Substitutions in a nanobody designed against Mini-ribonuclease 3

The starting design was a 113-residue nanobody modelled against Mini-ribonuclease 3 from Bacillota, with its three binding loops set against a highly charged helix and a neighbouring loop. All structures and binding effects described here were computed rather than measured, and they may be mistaken.

Target sequence: MAEFREEILRYFPQEKADIRSYSPLPLAFLGDAVYSLIIRTAVVSRGNRQAAKLHNETKRLVSAKAQAMVGDAIQEILEPEEARIYKRGLNSNPYHHAKNQLLSDYLKATALETLCGYLYLQDQNERLLGLIREGMERAGLVD

Starting nanobody: QVQLQESGGGLVQPGGSLRLSCAASGTDSRLFYMGWYRQAPGKERELVASISSLGTTKYAESVEGRFTISRDNVKNTLYLQMNSLKPEDTAMYYCRDNIRLSWGQGTQVTVSS

Structure prediction before any mutation:
């Protein structure tokens, strides 16, 4: 079966790139959308609800705080390569302003998004979905 | 947390069949992305078969057509049906939760005349 990523690239062809050489921020750029898609799919599937309710629940679950909690909760179940990718995302802003220290939540959210983008581009969707679900459950974010 | 317990191993003659079971228990024993792995003496542990949350299966080339992975979501039990067994299938067989990276303790399969 073709993965969704493969079908996207069949319709929008690009030169093949070695995703293992991608820097963290491009991966986080994509991972933000991937994580949000997972959450929005789960939220909208709870039922036909008012748009305001869907937005409020989604906002809570995609916040930097929520993503930081998920990231913290999955650390002990990351494979070594995944842990390295997460850490690279955590350290992704070497020119970050000292006076404008990002909250640890922002850095951890970026790290989680980096990992999500990486796993998605590798077609590791079962791993990706399983990690997000497990992290949310461990963090108490699943109702 | 999930605890995994394999059973169904044993001694069998070449050409025979065995069915391995892996029972999941614990606070969350749901089975989503699971695999069977094996390790022969002196060798590295290798993937035998995996099954996704949607039931998509993958097999090592050496067992394709002979082994079948399946899952019972009511009993939270993973299975490996092994047919046409060969001496080279002799190994310790392990069940793994590929999300939580949890392993069972293993069940021995020995194929000899």
């Amino acid at each position: 079966m073709a993965e969704f990523r493969e079908e996207i690239l069949r319709y929008f062809p690009q030169e093949k790139a070695d995703i293992r050489s991608y820097s963290p921020l491009p991966l986080a750029f994509l991972g933000d959308a991937v994580y949000s898609l997972i959450i929005r799919t789960a939220v909208v599937s709870r039922g036909n609800r008012q748009a305001a309710k869907l937005h409020n629940e989604t906002k809570r679950l995609v916040s930097a705080k929520a993503q930081a909690m998920v990231g913290d909760a999955i650390q002990e179940i990351l494979e070594p390569e995944e842990a390295r990718i997460y850490k690279r995302g955590l350290n992704s802003n070497p020119y970050h302003h000292a006076k404008n220290q990002l909250l640890s939540d922002y850095l951890k959210a970026t790290a989680l998004e980096t990992l999500c983008g990486y796993l998605y581009l590798q077609d590791q969707n079962e791993r990706l979905l399983g990690l997000i679900r497990e992290g949310m459950e461990r963090a108490g974010l699943v109702d | 947390q999930v605890q995994l317990q394999e059973s169904g191993g044993g001694l069998v003659q070449p050409g025979g069949s065995l069915r391995l079971s892996c029972a999941a228990s614990g606070t969350d024993s749901r089975l989503f992305y699971m695999g069977w792995y094996r390790q022969a003496p002196g060798k590295e542990r290798e993937l035998v078969a995996s099954i996704s949350s949607l039931g998509t299966t993958k097999y090592a080339e050496s067992v394709e057509g002979r082994f079948t992975i399946s899952r019972d979501n009511v009993k939270n039990t993973l299975y490996l049906q092994m047919n046409s067994l060969k001496p080279e299938d002799t190994a310790m067989y392990y069940c793994r939760d590929n999300i939580r990276l949890s392993w069972g303790q293993g069940t021995q399969v020995t194929v000899s005349s």

Residues are numbered sequentially along each chain, not by an antibody scheme. In the binder's CDR1, R30 formed a salt bridge with target E137, although R30 and D28 both lay near like charges. Binder Y33 joined S52 and S53 of CDR2 around target E126. In CDR3, R96 and R100 paired with target E79 and E134 respectively, while L101 rested on the target's I77 to E79 loop. Each new design was compared with the best so far, called the parent sequence.

The first design changed N to Q at position 98 in CDR3, where asparagine made a backbone hydrogen bond to target R127. The model left the interface about as strong as before, and the parent sequence stayed. Glutamine kept the same bond, suggesting that the site could accommodate its extra methylene group.

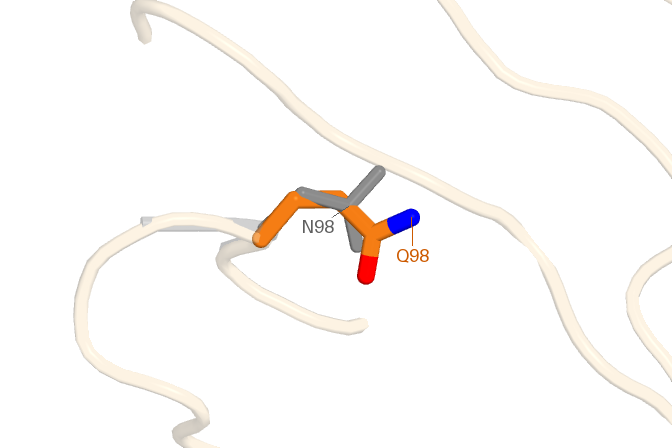
N to Q at position 98, with the old side chain gray and the new one orange; target residues, blue in other close-ups, are too distant to be drawn. Only one of the repeated predictions is pictured each time, with dashes for its possible hydrogen bonds; only those that persist from model to model count as bonds in the text.

Next came S to V at position 53 in CDR2, where serine made backbone and side-chain hydrogen bonds with target E126. The substitution was predicted to make the binder far less sticky, and no reliable pose emerged. Valine's branched, nonpolar side chain probably fitted poorly beside the carboxylate.

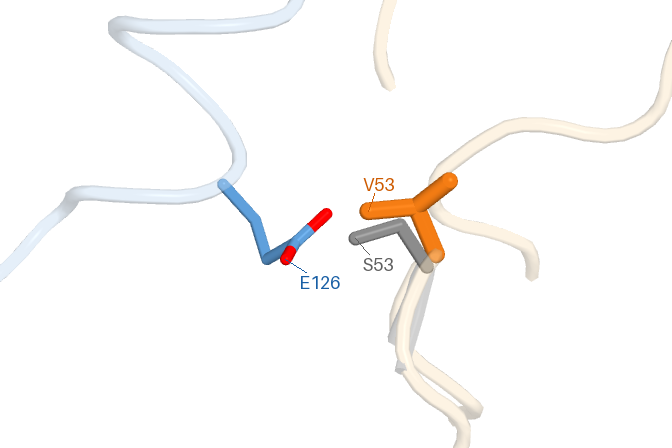
S to V at position 53, laid onto the earlier design's pose beside target E126.

The third design combined F to R at position 32 with Y to F at position 33, both in CDR1. The old rings lay against target R133 and E126 respectively. This variant showed improved predicted binding and became the parent sequence. R32 formed a salt bridge with target E137 despite the nearby positive R133, F33 lay against target E126 and R127, and binder I99 gained contact with target E134. Both charge pairing and broader packing may have helped, but their shares could not be separated.

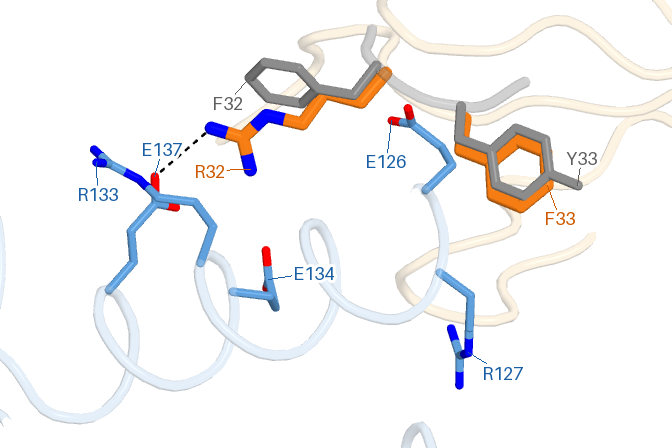
F to R at position 32 and Y to F at position 33, with target E126, R127, R133, E134 and E137.

R to E at position 32 then reversed the charge that paired with target E137. Computed affinity fell sharply, and the binder could not be placed with confidence. Glutamate might have complemented target R133, but repulsion from E134 and E137 probably counted for more.

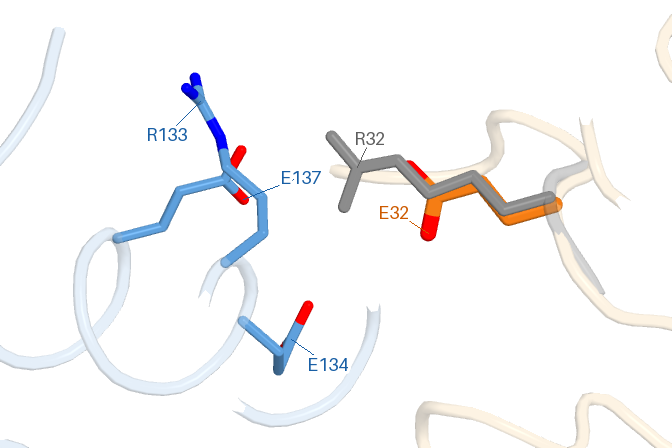
R to E at position 32, laid onto the earlier design's pose near target R133, E134 and E137.

R to L at position 32 replaced the same salt-bridging arginine with a hydrocarbon side chain. The prediction was a far poorer binder, with no dependable pose. Relief from the like charge of target R133 apparently did not repay the loss of the bridge.

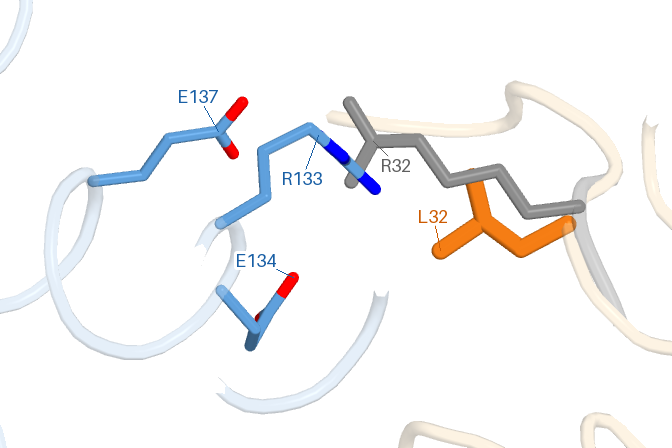
R to L at position 32, with target R133, E134 and E137.

The sixth design joined F to S at position 33 with S to Q at position 53. Phenylalanine had covered target E126 and R127, and serine had hydrogen-bonded to E126. The model indicated a weaker interface. S33 touched and hydrogen-bonded to E126 but did not reach R127, Q53 kept only the backbone bond, and binder R32 no longer lay near target R133. Losing the ring's surface was a plausible cost, though neither substitution was tested alone.

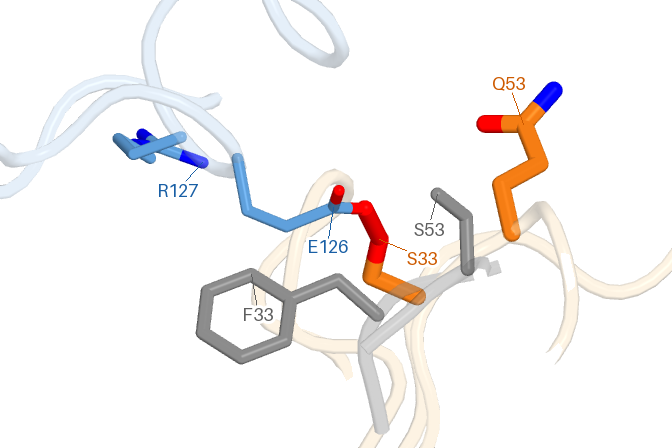
F to S at position 33 and S to Q at position 53, with target E126 and R127.

R to M at position 32 was paired with L to K at position 101, altering the partner of target E137 and the CDR3 residue resting on target I77, L78 and E79. Together they rendered the modelled binder much less sticky, without a trustworthy pose. Methionine cannot form a salt bridge, and lysine brought charge to a partly hydrophobic patch, so either could have been responsible.

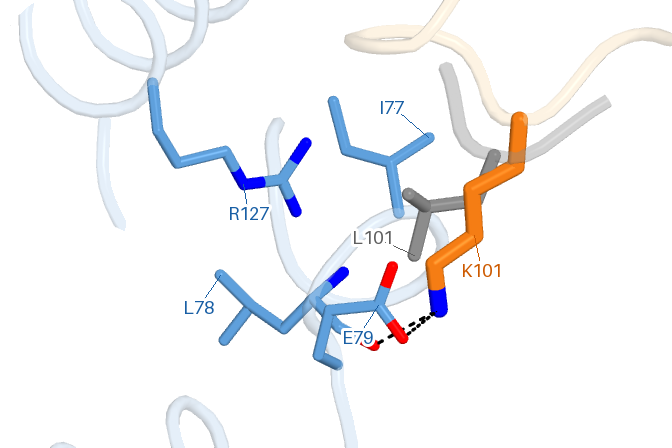
L to K at position 101, with target I77, L78, E79 and R127.

S to R at position 53 exchanged the small hydrogen-bonding partner of target E126 for a long cation. The variant showed reduced predicted binding. R53 left E126 and bridged to target E137, close to the positive R133. Meanwhile binder F33 lost target R127, binder R100 lost its bridge to target E134, and binder R32 no longer neighboured R133. The new salt bridge seemed to come at the expense of established contacts.

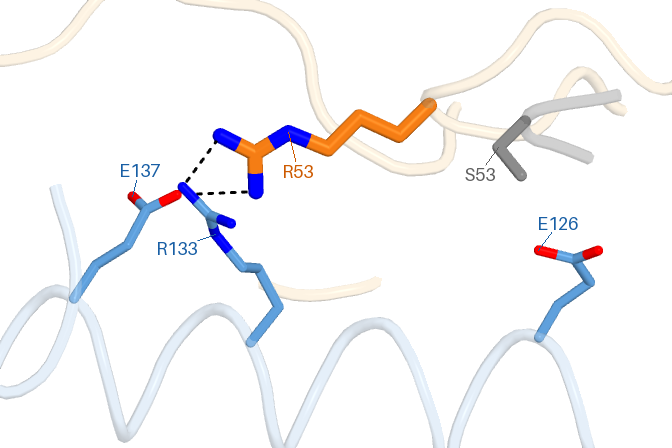
S to R at position 53, with target E126, R133 and E137.

N to Y at position 98 put a ring on the residue whose backbone hydrogen bond reached target R127. Predicted affinity fell relative to the parent sequence. The binder adopted a different pose, in which that bond was gone and Y98 only grazed target G130. Since glutamine had been tolerated, tyrosine's bulk was the likely difficulty.

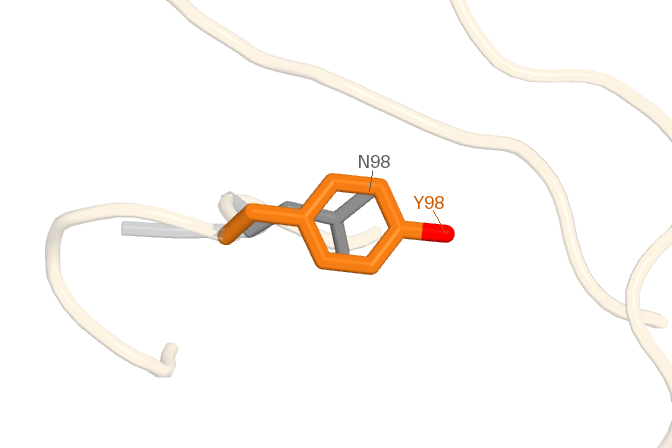
N to Y at position 98, with the old binder laid onto the new pose and no target residue near enough to draw.

The tenth design changed S to N at position 53, again replacing the serine bonded to target E126. It was predicted to be a better binder and became the parent sequence. N53 retained only the backbone hydrogen bond, so the contacts did not explain the gain. A compact polar side chain may simply have fitted better than a nonpolar or long one.

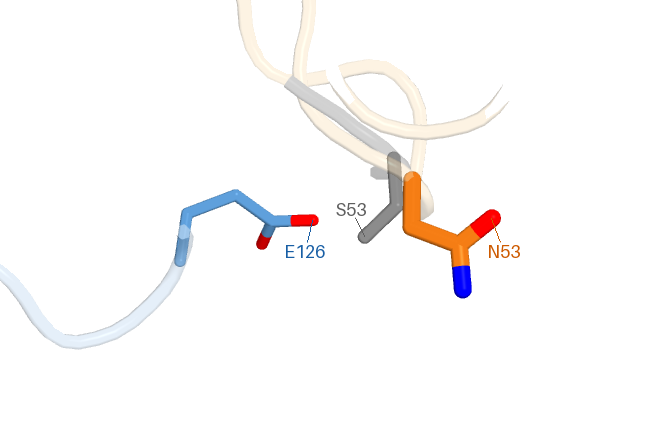
S to N at position 53, with target E126.

T to R at position 56 altered a CDR2 residue that had no consistent contact with the target. The model indicated a stronger interface, and the substitution was carried forward. R56 lay against target M1 and formed a salt bridge with E3. Its length and charge probably let it engage an N-terminal patch beyond threonine's reach.

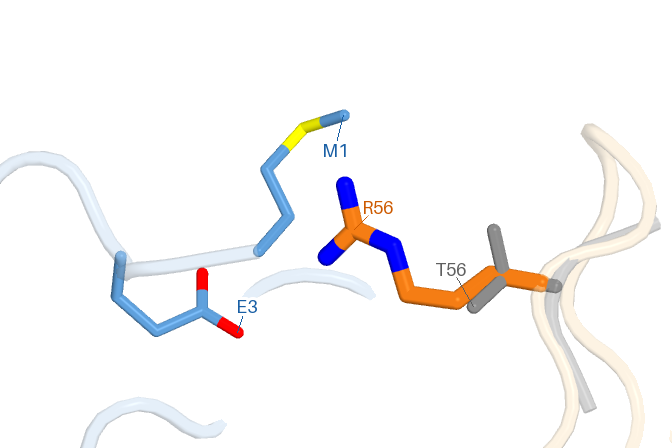
T to R at position 56, with target M1 and E3.

The next design combined F to S at position 33 with R to N at position 100. The ring had covered target E126 and R127, while the arginine had packed and paired with target E134, near the positive R138. The binder was predicted to be far less sticky and had no well-defined pose. Shortening both side chains presumably sacrificed packing and a salt bridge, in unknown proportions.

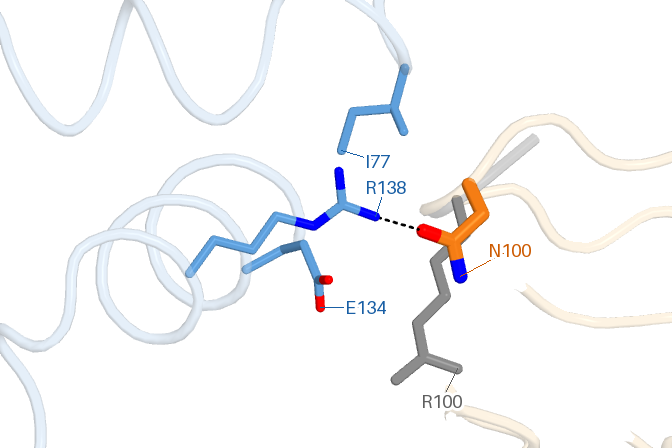
R to N at position 100, with target I77, E134 and R138.

R to N at position 32 replaced an arginine that by now bridged to both target E134 and E137. The variant showed greatly reduced predicted binding. N32 made no lasting contact, and binder N53 lost its bond to target E126, although binder I99 gained packing against target R127. Polarity alone apparently could not replace arginine's reach and charge.

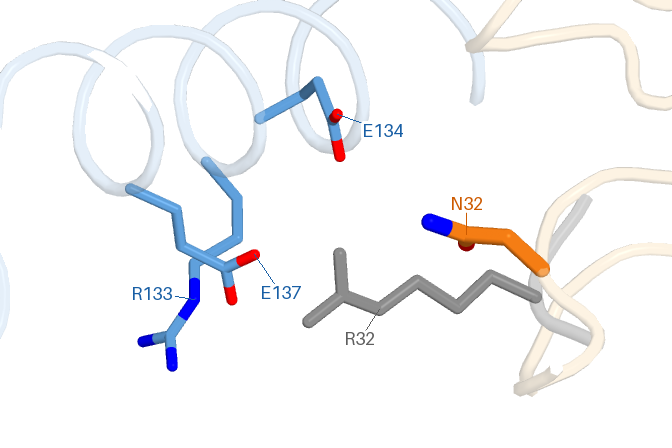
R to N at position 32, with target R133, E134 and E137.

I to L at position 99 changed a CDR3 residue that sat against target G130 and E134 and made a backbone hydrogen bond to R127. Computed affinity dropped steeply, and no convincing pose remained. These side chains are isomers, so shape was the likely cause: isoleucine's branch near the backbone may have suited the shallow surface at the glycine or steadied the loop.

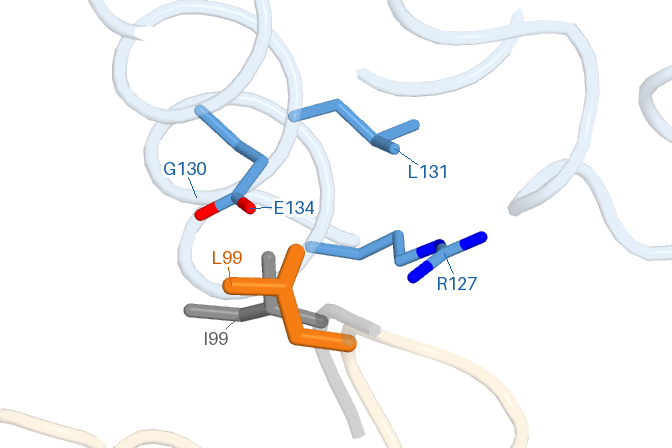
I to L at position 99, with target R127, G130, L131 and E134.

F to Y at position 33 was combined with R to Y at position 56. Phenylalanine had touched target E126 and R127, and arginine had engaged target M1 and E3. This design was predicted to bind far more poorly than the parent sequence. Y33 contacted only E126, while Y56 merely brushed M1 and offered no salt bridge. Both contact losses may have contributed.

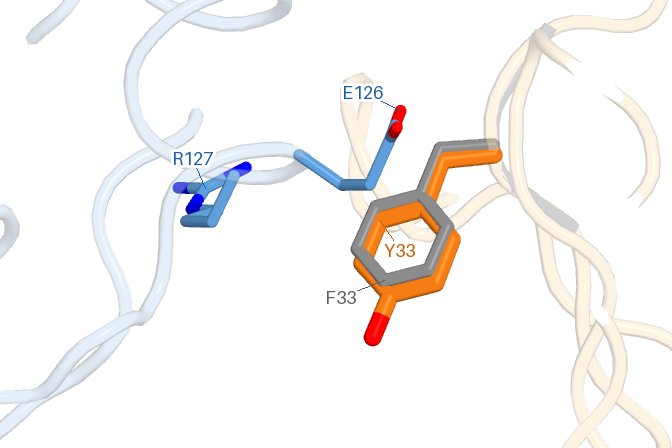
F to Y at position 33, with target E126 and R127.

The best design overall was therefore the eleventh, carrying R32, F33, N53 and R56. It was predicted to bind far better than the starting design, with moderate confidence in its modelled interface.

Final nanobody: QVQLQESGGGLVQPGGSLRLSCAASGTDSRLRFMGWYRQAPGKERELVASISNLGRTKYAESVEGRFTISRDNVKNTLYLQMNSLKPEDTAMYYCRDNIRLSWGQGTQVTVSS

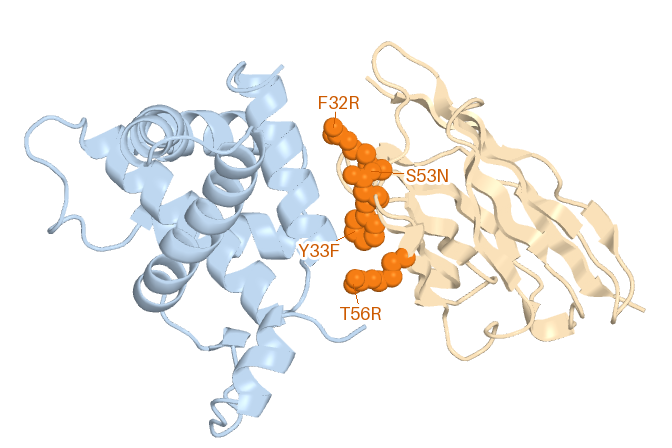
The final complex, with the target pale blue, the binder pale orange and side chains that differ from the start as orange spheres.

The predictions favored a binder that met the target's glutamates with long, positive side chains: R32 at E134 and E137, and R56 at E3, alongside the original R30, R96 and R100. Near target E126 and R127 they favored a compact polar residue at binder position 53, preferably asparagine, and probably phenylalanine at 33. In CDR3 they favored an amide at 98 and isoleucine specifically at 99. The case for F33, R100 and L101 was less direct, because each changed only in combination. The choices to avoid were acidic or neutral replacements for R32, valine or arginine at 53, a bulky ring at 98 and leucine at 99. Added positive charge appeared to help when it reached a carboxylate while leaving the surrounding contacts in place.